# Mutating a minibinder against a beta-galactosidase domain

The target is the C-terminal domain of a Micromonosporaceae beta-galactosidase.

Target sequence: MSAGHGWYVGAGLDQTGVSWAVRQVLDRHRLTGPYPDVPDLETAVRVTPDGARLLFLLNHRAEPVEVTARGGGVDLLTGDRVEGGEPIRLPARGVMVLREDS

Starting binder: MDELYEAADEVMDLLEESNFSEDFYEEAEDLKEAIREYEGDPDAKELFRNLLRAFRAVGEEALASQ

Co-folded model of the target and the binder:
């Protein structure tokens, strides 16, 4: 919108400022992850040295989000298994790291 | 907020030990700086805590794979 706006972000302790800061942490490349139609759901993939795919799901919304698992894996934060086709529900500002079945 | 800062330091140590990825270590460093900048925001605190737990889980997974 207006020029000179970049350095004002840090003063906005609102949703936009927090979301921007977090996206800087995970923003290596814009990923076309499994949920491109869910714009406030950020996804990132990291691969371990032994080739395991770790899928991050980050809900930037202040309300829950639910998507359908594209494949099976283990939720590293809870230890629970997730099967493809099952619902994944993230609370407001929730994060999930799924170790995908290969 | 001190708990988040200490947790971030522990995660950075873990990621460095895991030798997982320089990019991921730099992301943890950026997260620590973001925590410092947005201290006192309760919505930010919850998001940072959740993200730090995720980074820790990644570091532990990487160590287990070595």
């Amino acid at each position: 919108m207006s020029a000179g706006h970049g350095w004002y972000v840090g003063a906005g302790l609102d949703q936009t400022g927090v979301s921007w800061a977090v996206r800087q942490v995970l923003d290596r490349h814009r990923l076309t992850g499994p949920y491109p139609d869910v714009p406030d759901l950020e996804t990132a993939v990291r691969v371990t040295p032994d080739g395991a795919r770790l899928l991050f799901l980050l809900n930037h919304r202040a309300e829950p989000v639910e998507v359908t698992a594209r494949g099976g894996g283990v939720d590293l934060l809870t230890g629970d298994r997730v099967e493809g086709g099952e619902p994944i529900r993230l609370p407001a500002r929730g994060v999930m790291v799924l170790r995908e079945d290969s | 907020m001190d708990e988040l800062y200490e947790a971030a330091d522990e995660v950075m140590d873990l990621l460095e030990e895991s030798n997982f990825s320089e990019d991921f270590y730099e992301e943890a460093e950026d997260l620590k700086e973001a925590i410092r900048e947005y201290e006192g925001d309760p919505d930010a605190k919850e998001l940072f805590r959740n993200l730090l737990r995720a980074f820790r889980a990644v570091g532990e997974e990487a160590l287990a794979s070595q």

All structures and outcomes here are computed predictions, with no experiment to confirm them.

## E37H/F55W

Problem: What happens with histidine at 37 in the binder's helix 2 and tryptophan at 55 in helix 3?

Solution: E37H/F55W ranks lower, so the starting design remains the incumbent. Binder F55 originally rests against target L26 and F56, while E37 only grazes target G10. The candidate cannot be placed reliably. Tryptophan may crowd the interface, but neither mutation is tested alone.

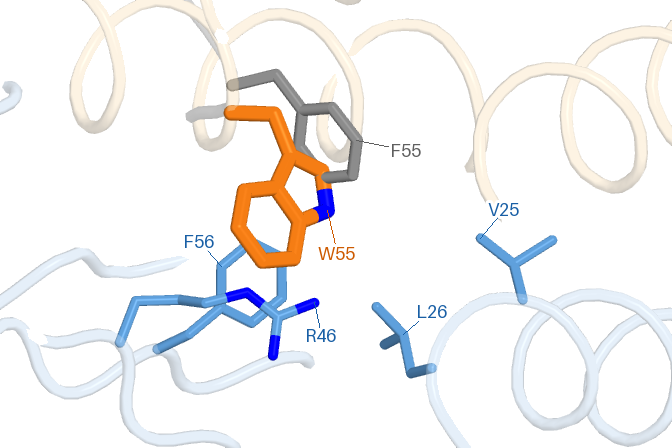
F55W, with the old side chain in gray, the new one in orange, and target V25, L26, R46 and F56 in blue. Here and below, any dashes link polar atoms that lie close in one sampled model; some don't hold up in repeat predictions, and the text doesn't count them.

## F24H

Problem: How does histidine compare with phenylalanine at 24 in helix 2?

Solution: F24H weakens the modelled interaction. The phenylalanine lies against target R46 and F56, and without it the model finds no convincing arrangement. This patch probably prefers a nonpolar ring to a smaller, polar one.

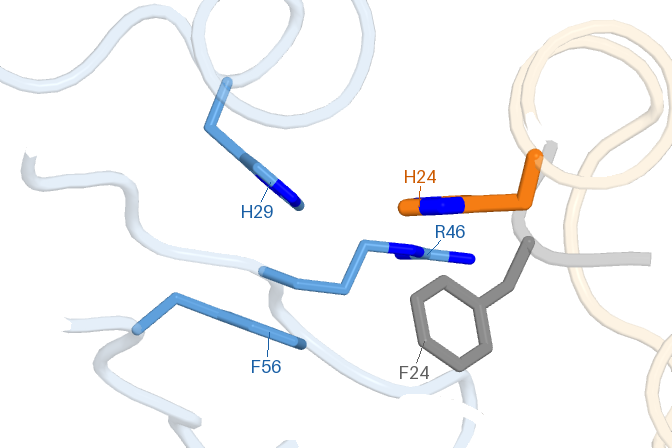
F24H beside target H29, R46 and F56.

## A44W

Problem: What does a tryptophan do at 44 in helix 3?

Solution: A44W is less likely to bind, by the model. The alanine's methyl group touches target V18, whereas the tryptophan leaves the binder's placement uncertain. There may be too little room for so large a ring.

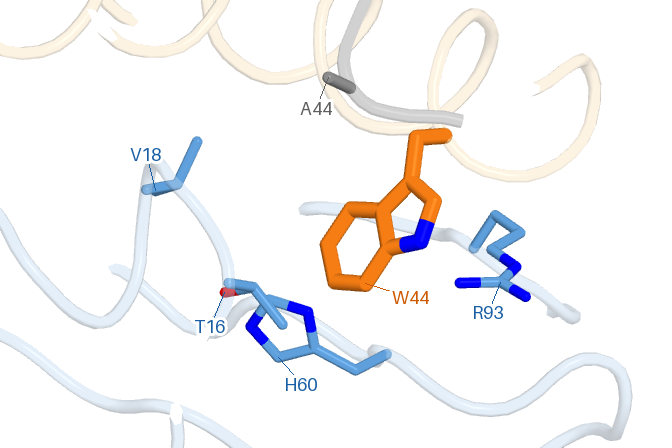
A44W with target T16, V18, H60 and R93.

## F20T/S65M

Problem: What follows from threonine at loop position 20 and methionine at 65, near the end of helix 3?

Solution: F20T/S65M ranks about level, and the incumbent stays. Binder F20 covers target T48 and P49, but threonine only brushes P49. Position 65 shifts from target D50 to R99. Elsewhere, binder F24 reaches target L54 and binder Y38 loses its hydrogen bond to target G17, so gains and losses may cancel.

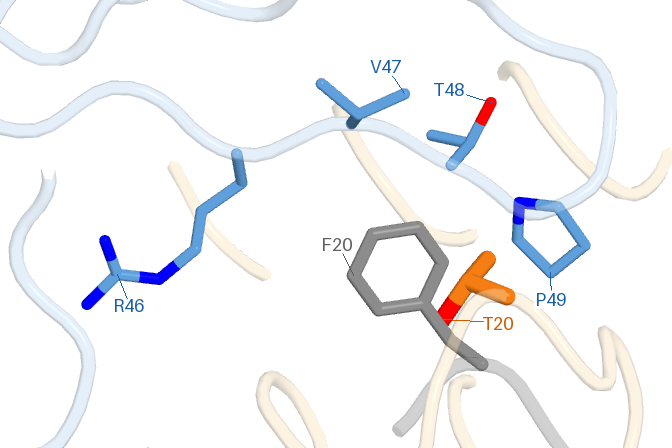
F20T near target R46, V47, T48 and P49.

## E27Y

Problem: How does the binder fare with tyrosine at 27 in helix 2?

Solution: E27Y ranks lower. The glutamate touches target V25 and forms a salt bridge with target R46. Tyrosine removes the charge and adds bulk, either of which could matter, but the predicted complex is too uncertain to say.

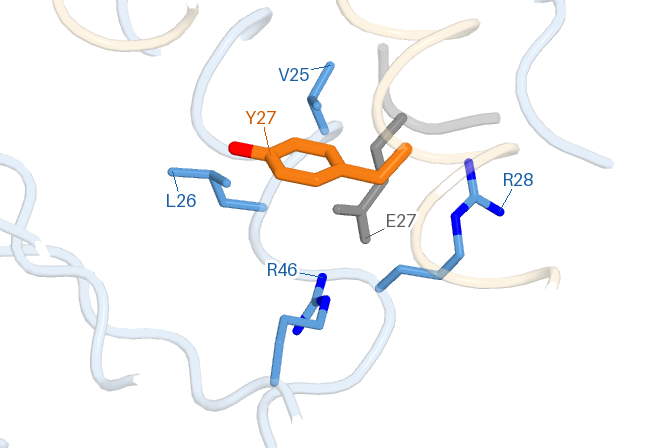
E27Y among target V25, L26, R28 and R46.

## E27S/E61F

Problem: What about serine at 27, together with phenylalanine at 61 in helix 3?

Solution: E27S/E61F makes the modelled interaction much stronger and becomes the incumbent. Serine trades the salt bridge for hydrogen bonds to target R46 and the V25 backbone. F61 still lies against target L76 and R99, without glutamate's salt bridge to R99.

Nearby, binder D23 gains a salt bridge to target R46 and a hydrogen bond to H29, while binder E26 pairs with target R28. A short side chain at 27 may let helix 2 settle into this polar network, though the credit cannot be divided between the mutations.

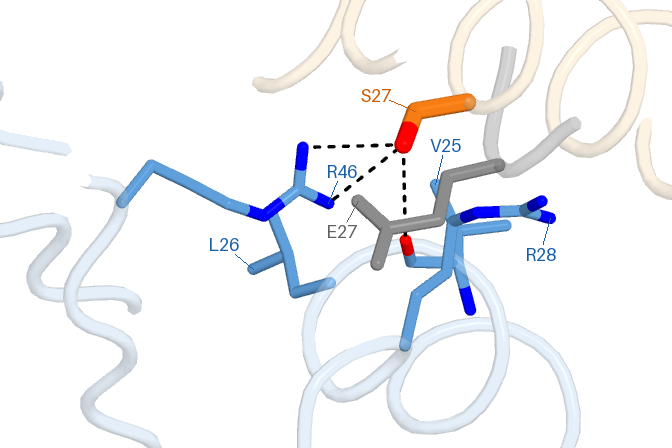
E27S among target V25, L26, R28 and R46.

## F20L

Problem: What is the effect of leucine at loop position 20?

Solution: F20L ranks higher and is carried forward. Leucine touches target T48, just as phenylalanine does. Binder D23 adds a backbone hydrogen bond with target R46 and binder S27 settles against target V25, although binder F24 leaves target F56. The smaller nonpolar side chain may help seat the neighboring helix.

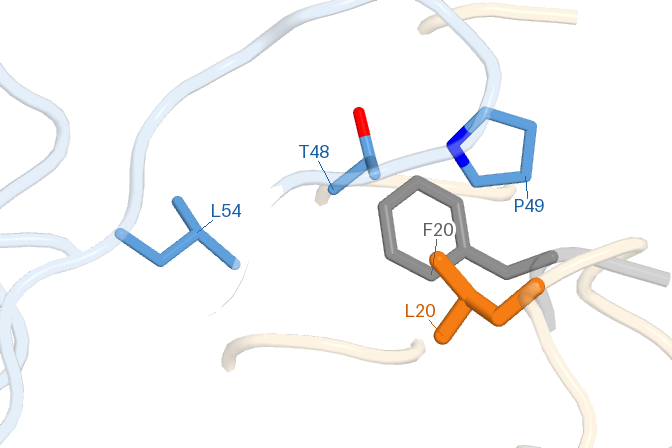
F20L with target T48, P49 and L54.

## A34L/E37K

Problem: How do leucine at 34 and lysine at 37, both in helix 2, affect the design?

Solution: A34L/E37K leaves the ranking essentially unchanged and is not kept. Alanine only skims target A21, whereas leucine meets both A21 and V22. Neither residue at 37 holds a lasting contact. Binder D30 loses target V25 and binder Y38 loses target G17, which may offset the added packing.

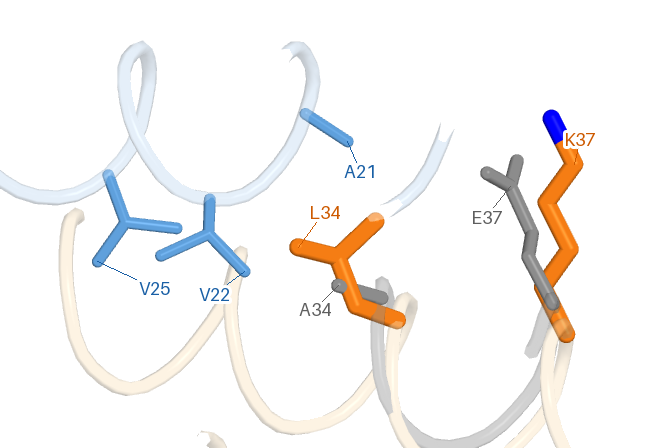
A34L/E37K with target A21, V22 and V25.

## E26K/Y38N

Problem: What comes of lysine at 26 and asparagine at 38 along helix 2?

Solution: With E26K/Y38N, the modelled interaction gets weaker. Lysine cannot keep glutamate's salt bridge to target R28. Asparagine still touches target V18 but loses tyrosine's packing and backbone hydrogen bond at G17, probably for lack of reach. Either loss could explain the drop.

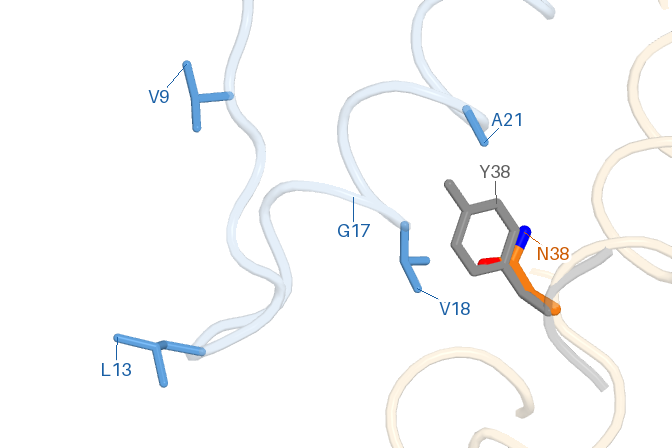
Y38N near target L13, G17, V18 and A21.

## D23R

Problem: What happens when the charge at 23 in helix 2 is reversed?

Solution: D23R ranks far lower. The aspartate hydrogen-bonds to target H29 and holds target R46 through a salt bridge and a backbone hydrogen bond. Arginine hardly reaches either. Putting a positive charge beside R46 likely turns attraction into repulsion.

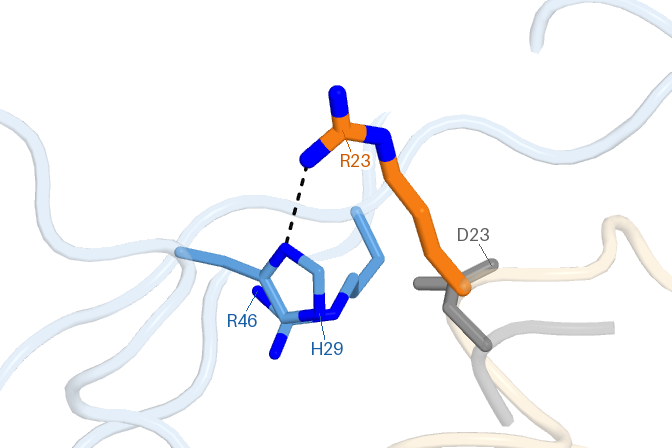
D23R beside target H29 and R46.

## F24T

Problem: How does threonine fare at 24?

Solution: F24T makes binding less likely, by the model. The incumbent's ring sits against target R46 and L54, while threonine merely grazes R46. Binder D23 also loses its backbone hydrogen bond with that arginine. Together with F24H, this suggests a need for a large nonpolar side chain.

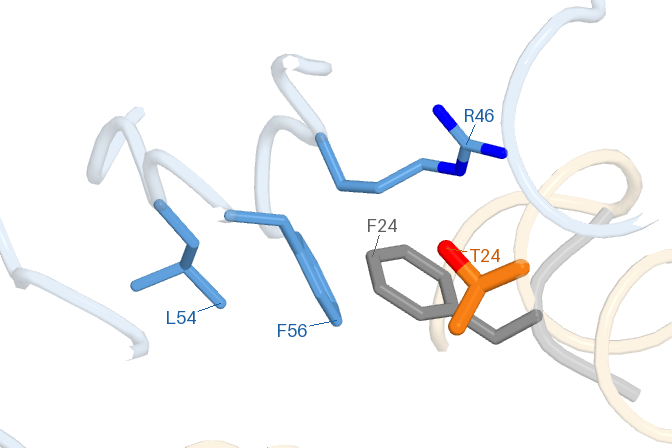
F24T with target R46, L54 and F56.

## L20M/E26R

Problem: What do methionine at loop position 20 and arginine at 26 do together?

Solution: L20M/E26R ranks below the incumbent. Methionine keeps target T48 and adds P49. Arginine makes a backbone hydrogen bond with target R28, but puts like charges together where there was a salt bridge. Binder D23 also loses its bridge to target R46. Charge is the likelier cause, consistent with E26K/Y38N, although neither candidate isolates position 26.

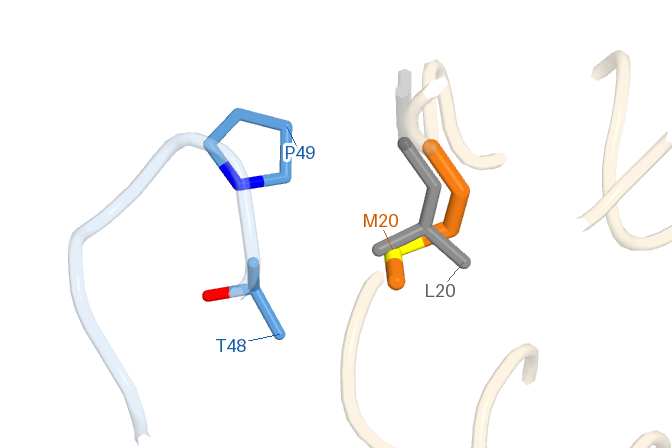
L20M beside target T48 and P49.

## R53K/F55Y

Problem: How does helix 3 respond to lysine at 53 and tyrosine at 55?

Solution: R53K/F55Y gives a weaker modelled interaction. Position 53 stays at the margin, near target L77. Tyrosine keeps target L26 and F56 and adds a hydrogen bond to R46, but both it and binder S27 lose their packing against target V25. Accommodating the hydroxyl may cost more than its bond returns.

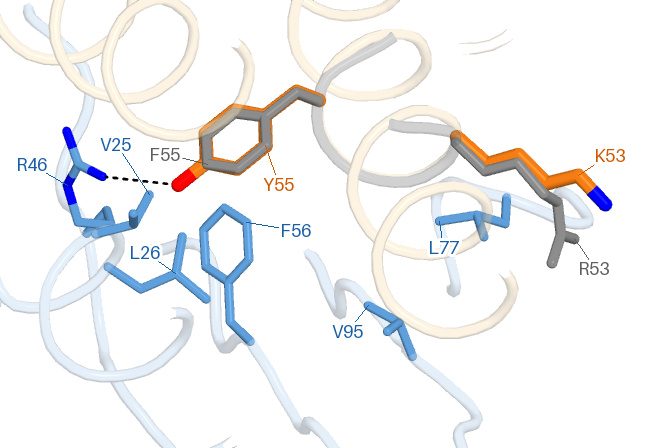
R53K/F55Y with target V25, L26, R46, F56 and L77.

## L31V/A54L

Problem: What results from valine at 31 in helix 2 and leucine at 54 in helix 3?

Solution: L31V/A54L is far less likely to bind, by the model. In the incumbent, L31 meets target V25 and A54 meets target F56. The candidate yields no trustworthy complex to inspect. Valine might leave a gap, or leucine might crowd a space suited to alanine.

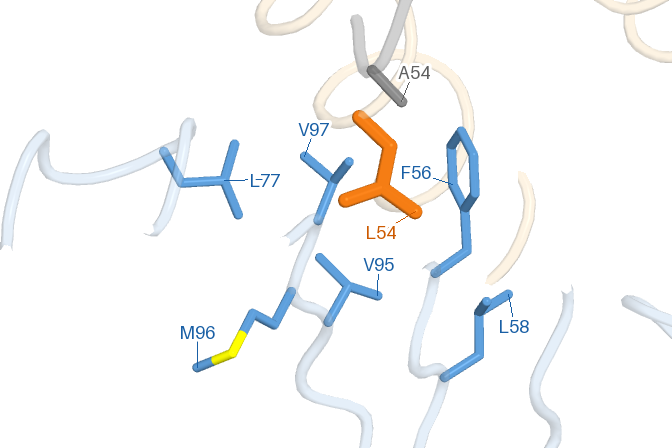
A54L among target F56, L58, L77, V95 and V97.

## L47F/F48L

Problem: What if the neighboring leucine and phenylalanine in helix 3 swap places?

Solution: L47F/F48L ranks higher and takes over as incumbent. Binder L47 touches target L58 and R93, and phenylalanine extends that reach to V22, N59, H60 and V95. Position 48 moves from target V22 to V18. The ring appears to fill a broad pocket at 47, though the mutation at 48 may contribute too.

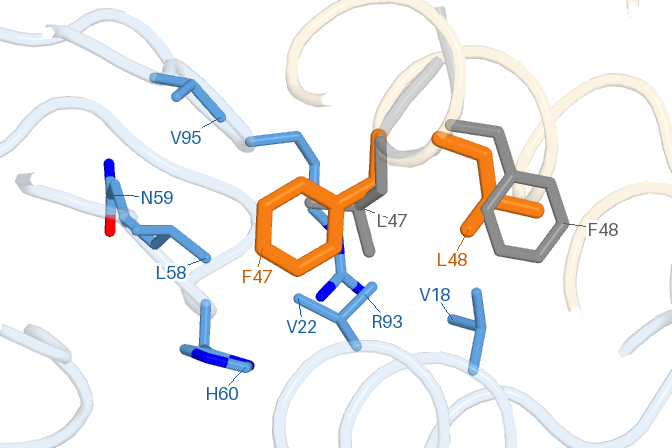
L47F/F48L with target V18, V22, L58, H60, R93 and V95.

## F47H

Problem: How does a histidine ring compare at 47?

Solution: F47H makes the modelled interaction much weaker. Histidine gains hydrogen bonds to target H60 and the R93 backbone, yet gives up L58, N59 and V95. Binder L48 also loses target V18. Nonpolar packing seems to matter more in this pocket than added hydrogen bonds.

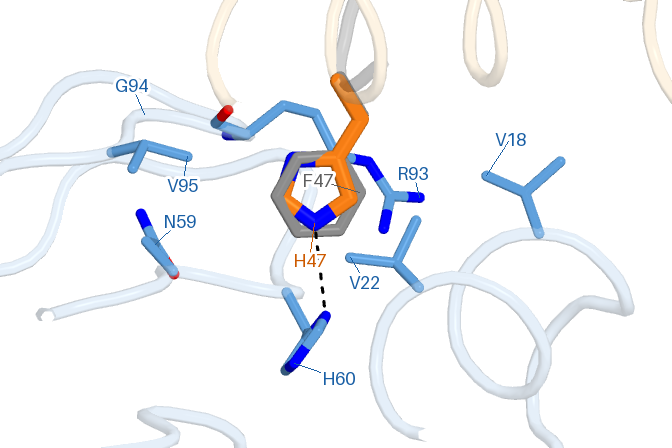
F47H among target V22, N59, H60, R93 and V95.

## D23E/L48D

Problem: What follows from glutamate at 23 in helix 2 and aspartate at 48 in helix 3?

Solution: D23E/L48D ranks far lower. In this incumbent D23 only brushes target R30 and R46, and the longer glutamate makes a salt bridge with R46. However, aspartate at 48 loses leucine's contact with target V18, and binder A44 comes away too. A charge beside that nonpolar patch is a plausible cause, but binder S27 also loses its hydrogen bond to target V25, so D23E may share responsibility.

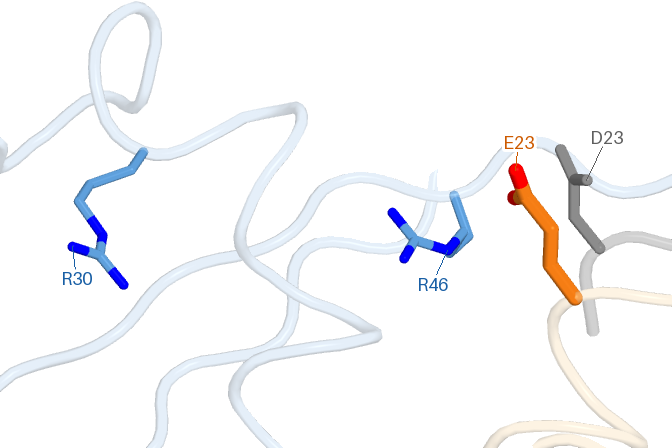
D23E beside target R30 and R46.

## Y38F/R53P

Problem: What happens with phenylalanine at 38 in helix 2 and proline at 53 in helix 3?

Solution: By the model, Y38F/R53P is much less likely to bind. Tyrosine rests on target G17 and V18 and hydrogen-bonds to their backbone, while phenylalanine, lacking the hydroxyl, holds no stable contact. Position 53 still just skims target L77, but proline may distort the helix, and binder A57 loses that same leucine. Both mutations could contribute.

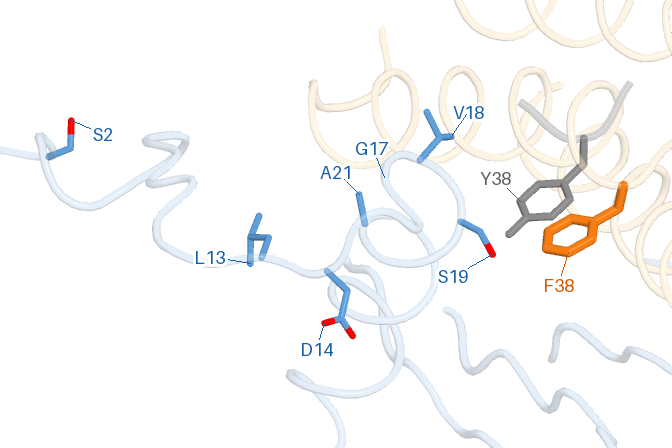
Y38F near target L13, D14, G17, V18 and A21.

## The final design

The best design carries F20L/E27S/L47F/F48L/E61F. It ranks far above the start, and its interface is predicted with confidence.

Final sequence: MDELYEAADEVMDLLEESNLSEDFYESAEDLKEAIREYEGDPDAKEFLRNLLRAFRAVGEFALASQ

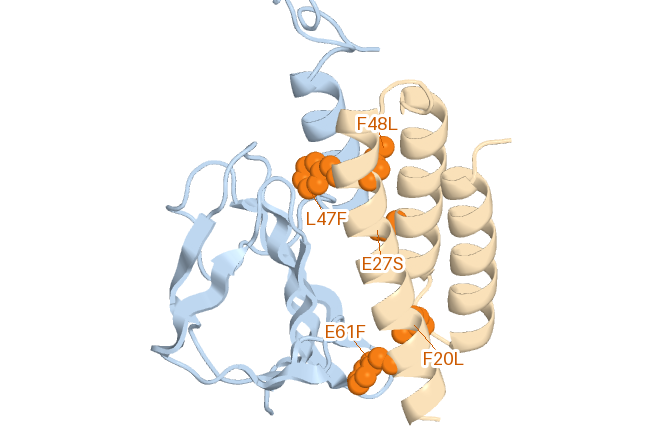
The final complex, with the target in pale blue, the binder in pale orange and the mutated side chains as orange spheres.

## What this target wants from a binder

The predictions favor a nonpolar face on helix 3. Binder F47 fills the pocket around target V22, L58 and V95, while A44 and L48 cover target V18. Binder L51, F55, V58 and F61 continue that face. Outside this helix, the model prefers phenylalanine at 24, against target R46, L54 and F56, and leucine over phenylalanine at 20, against target T48.

Helix 2 supplies most of the polar contacts. The favored designs have a small hydrogen-bonding serine at 27 for target V25 and R46, and tyrosine at 38 for the target backbone at G17 and V18. They also keep acids at 23, 26 and 30, near target R28 and R46, although the particular salt bridges shift between designs.

The predictions argue against arginine at 23, tyrosine at 27, tryptophan at 44, and polar replacements for the rings at 24 and 47. Less firmly, because the evidence comes from paired mutations, they also disfavor a positive charge at 26, a shorter side chain at 31, losing tyrosine at 38, an acid at 48, proline at 53, and extra bulk at 54 or 55.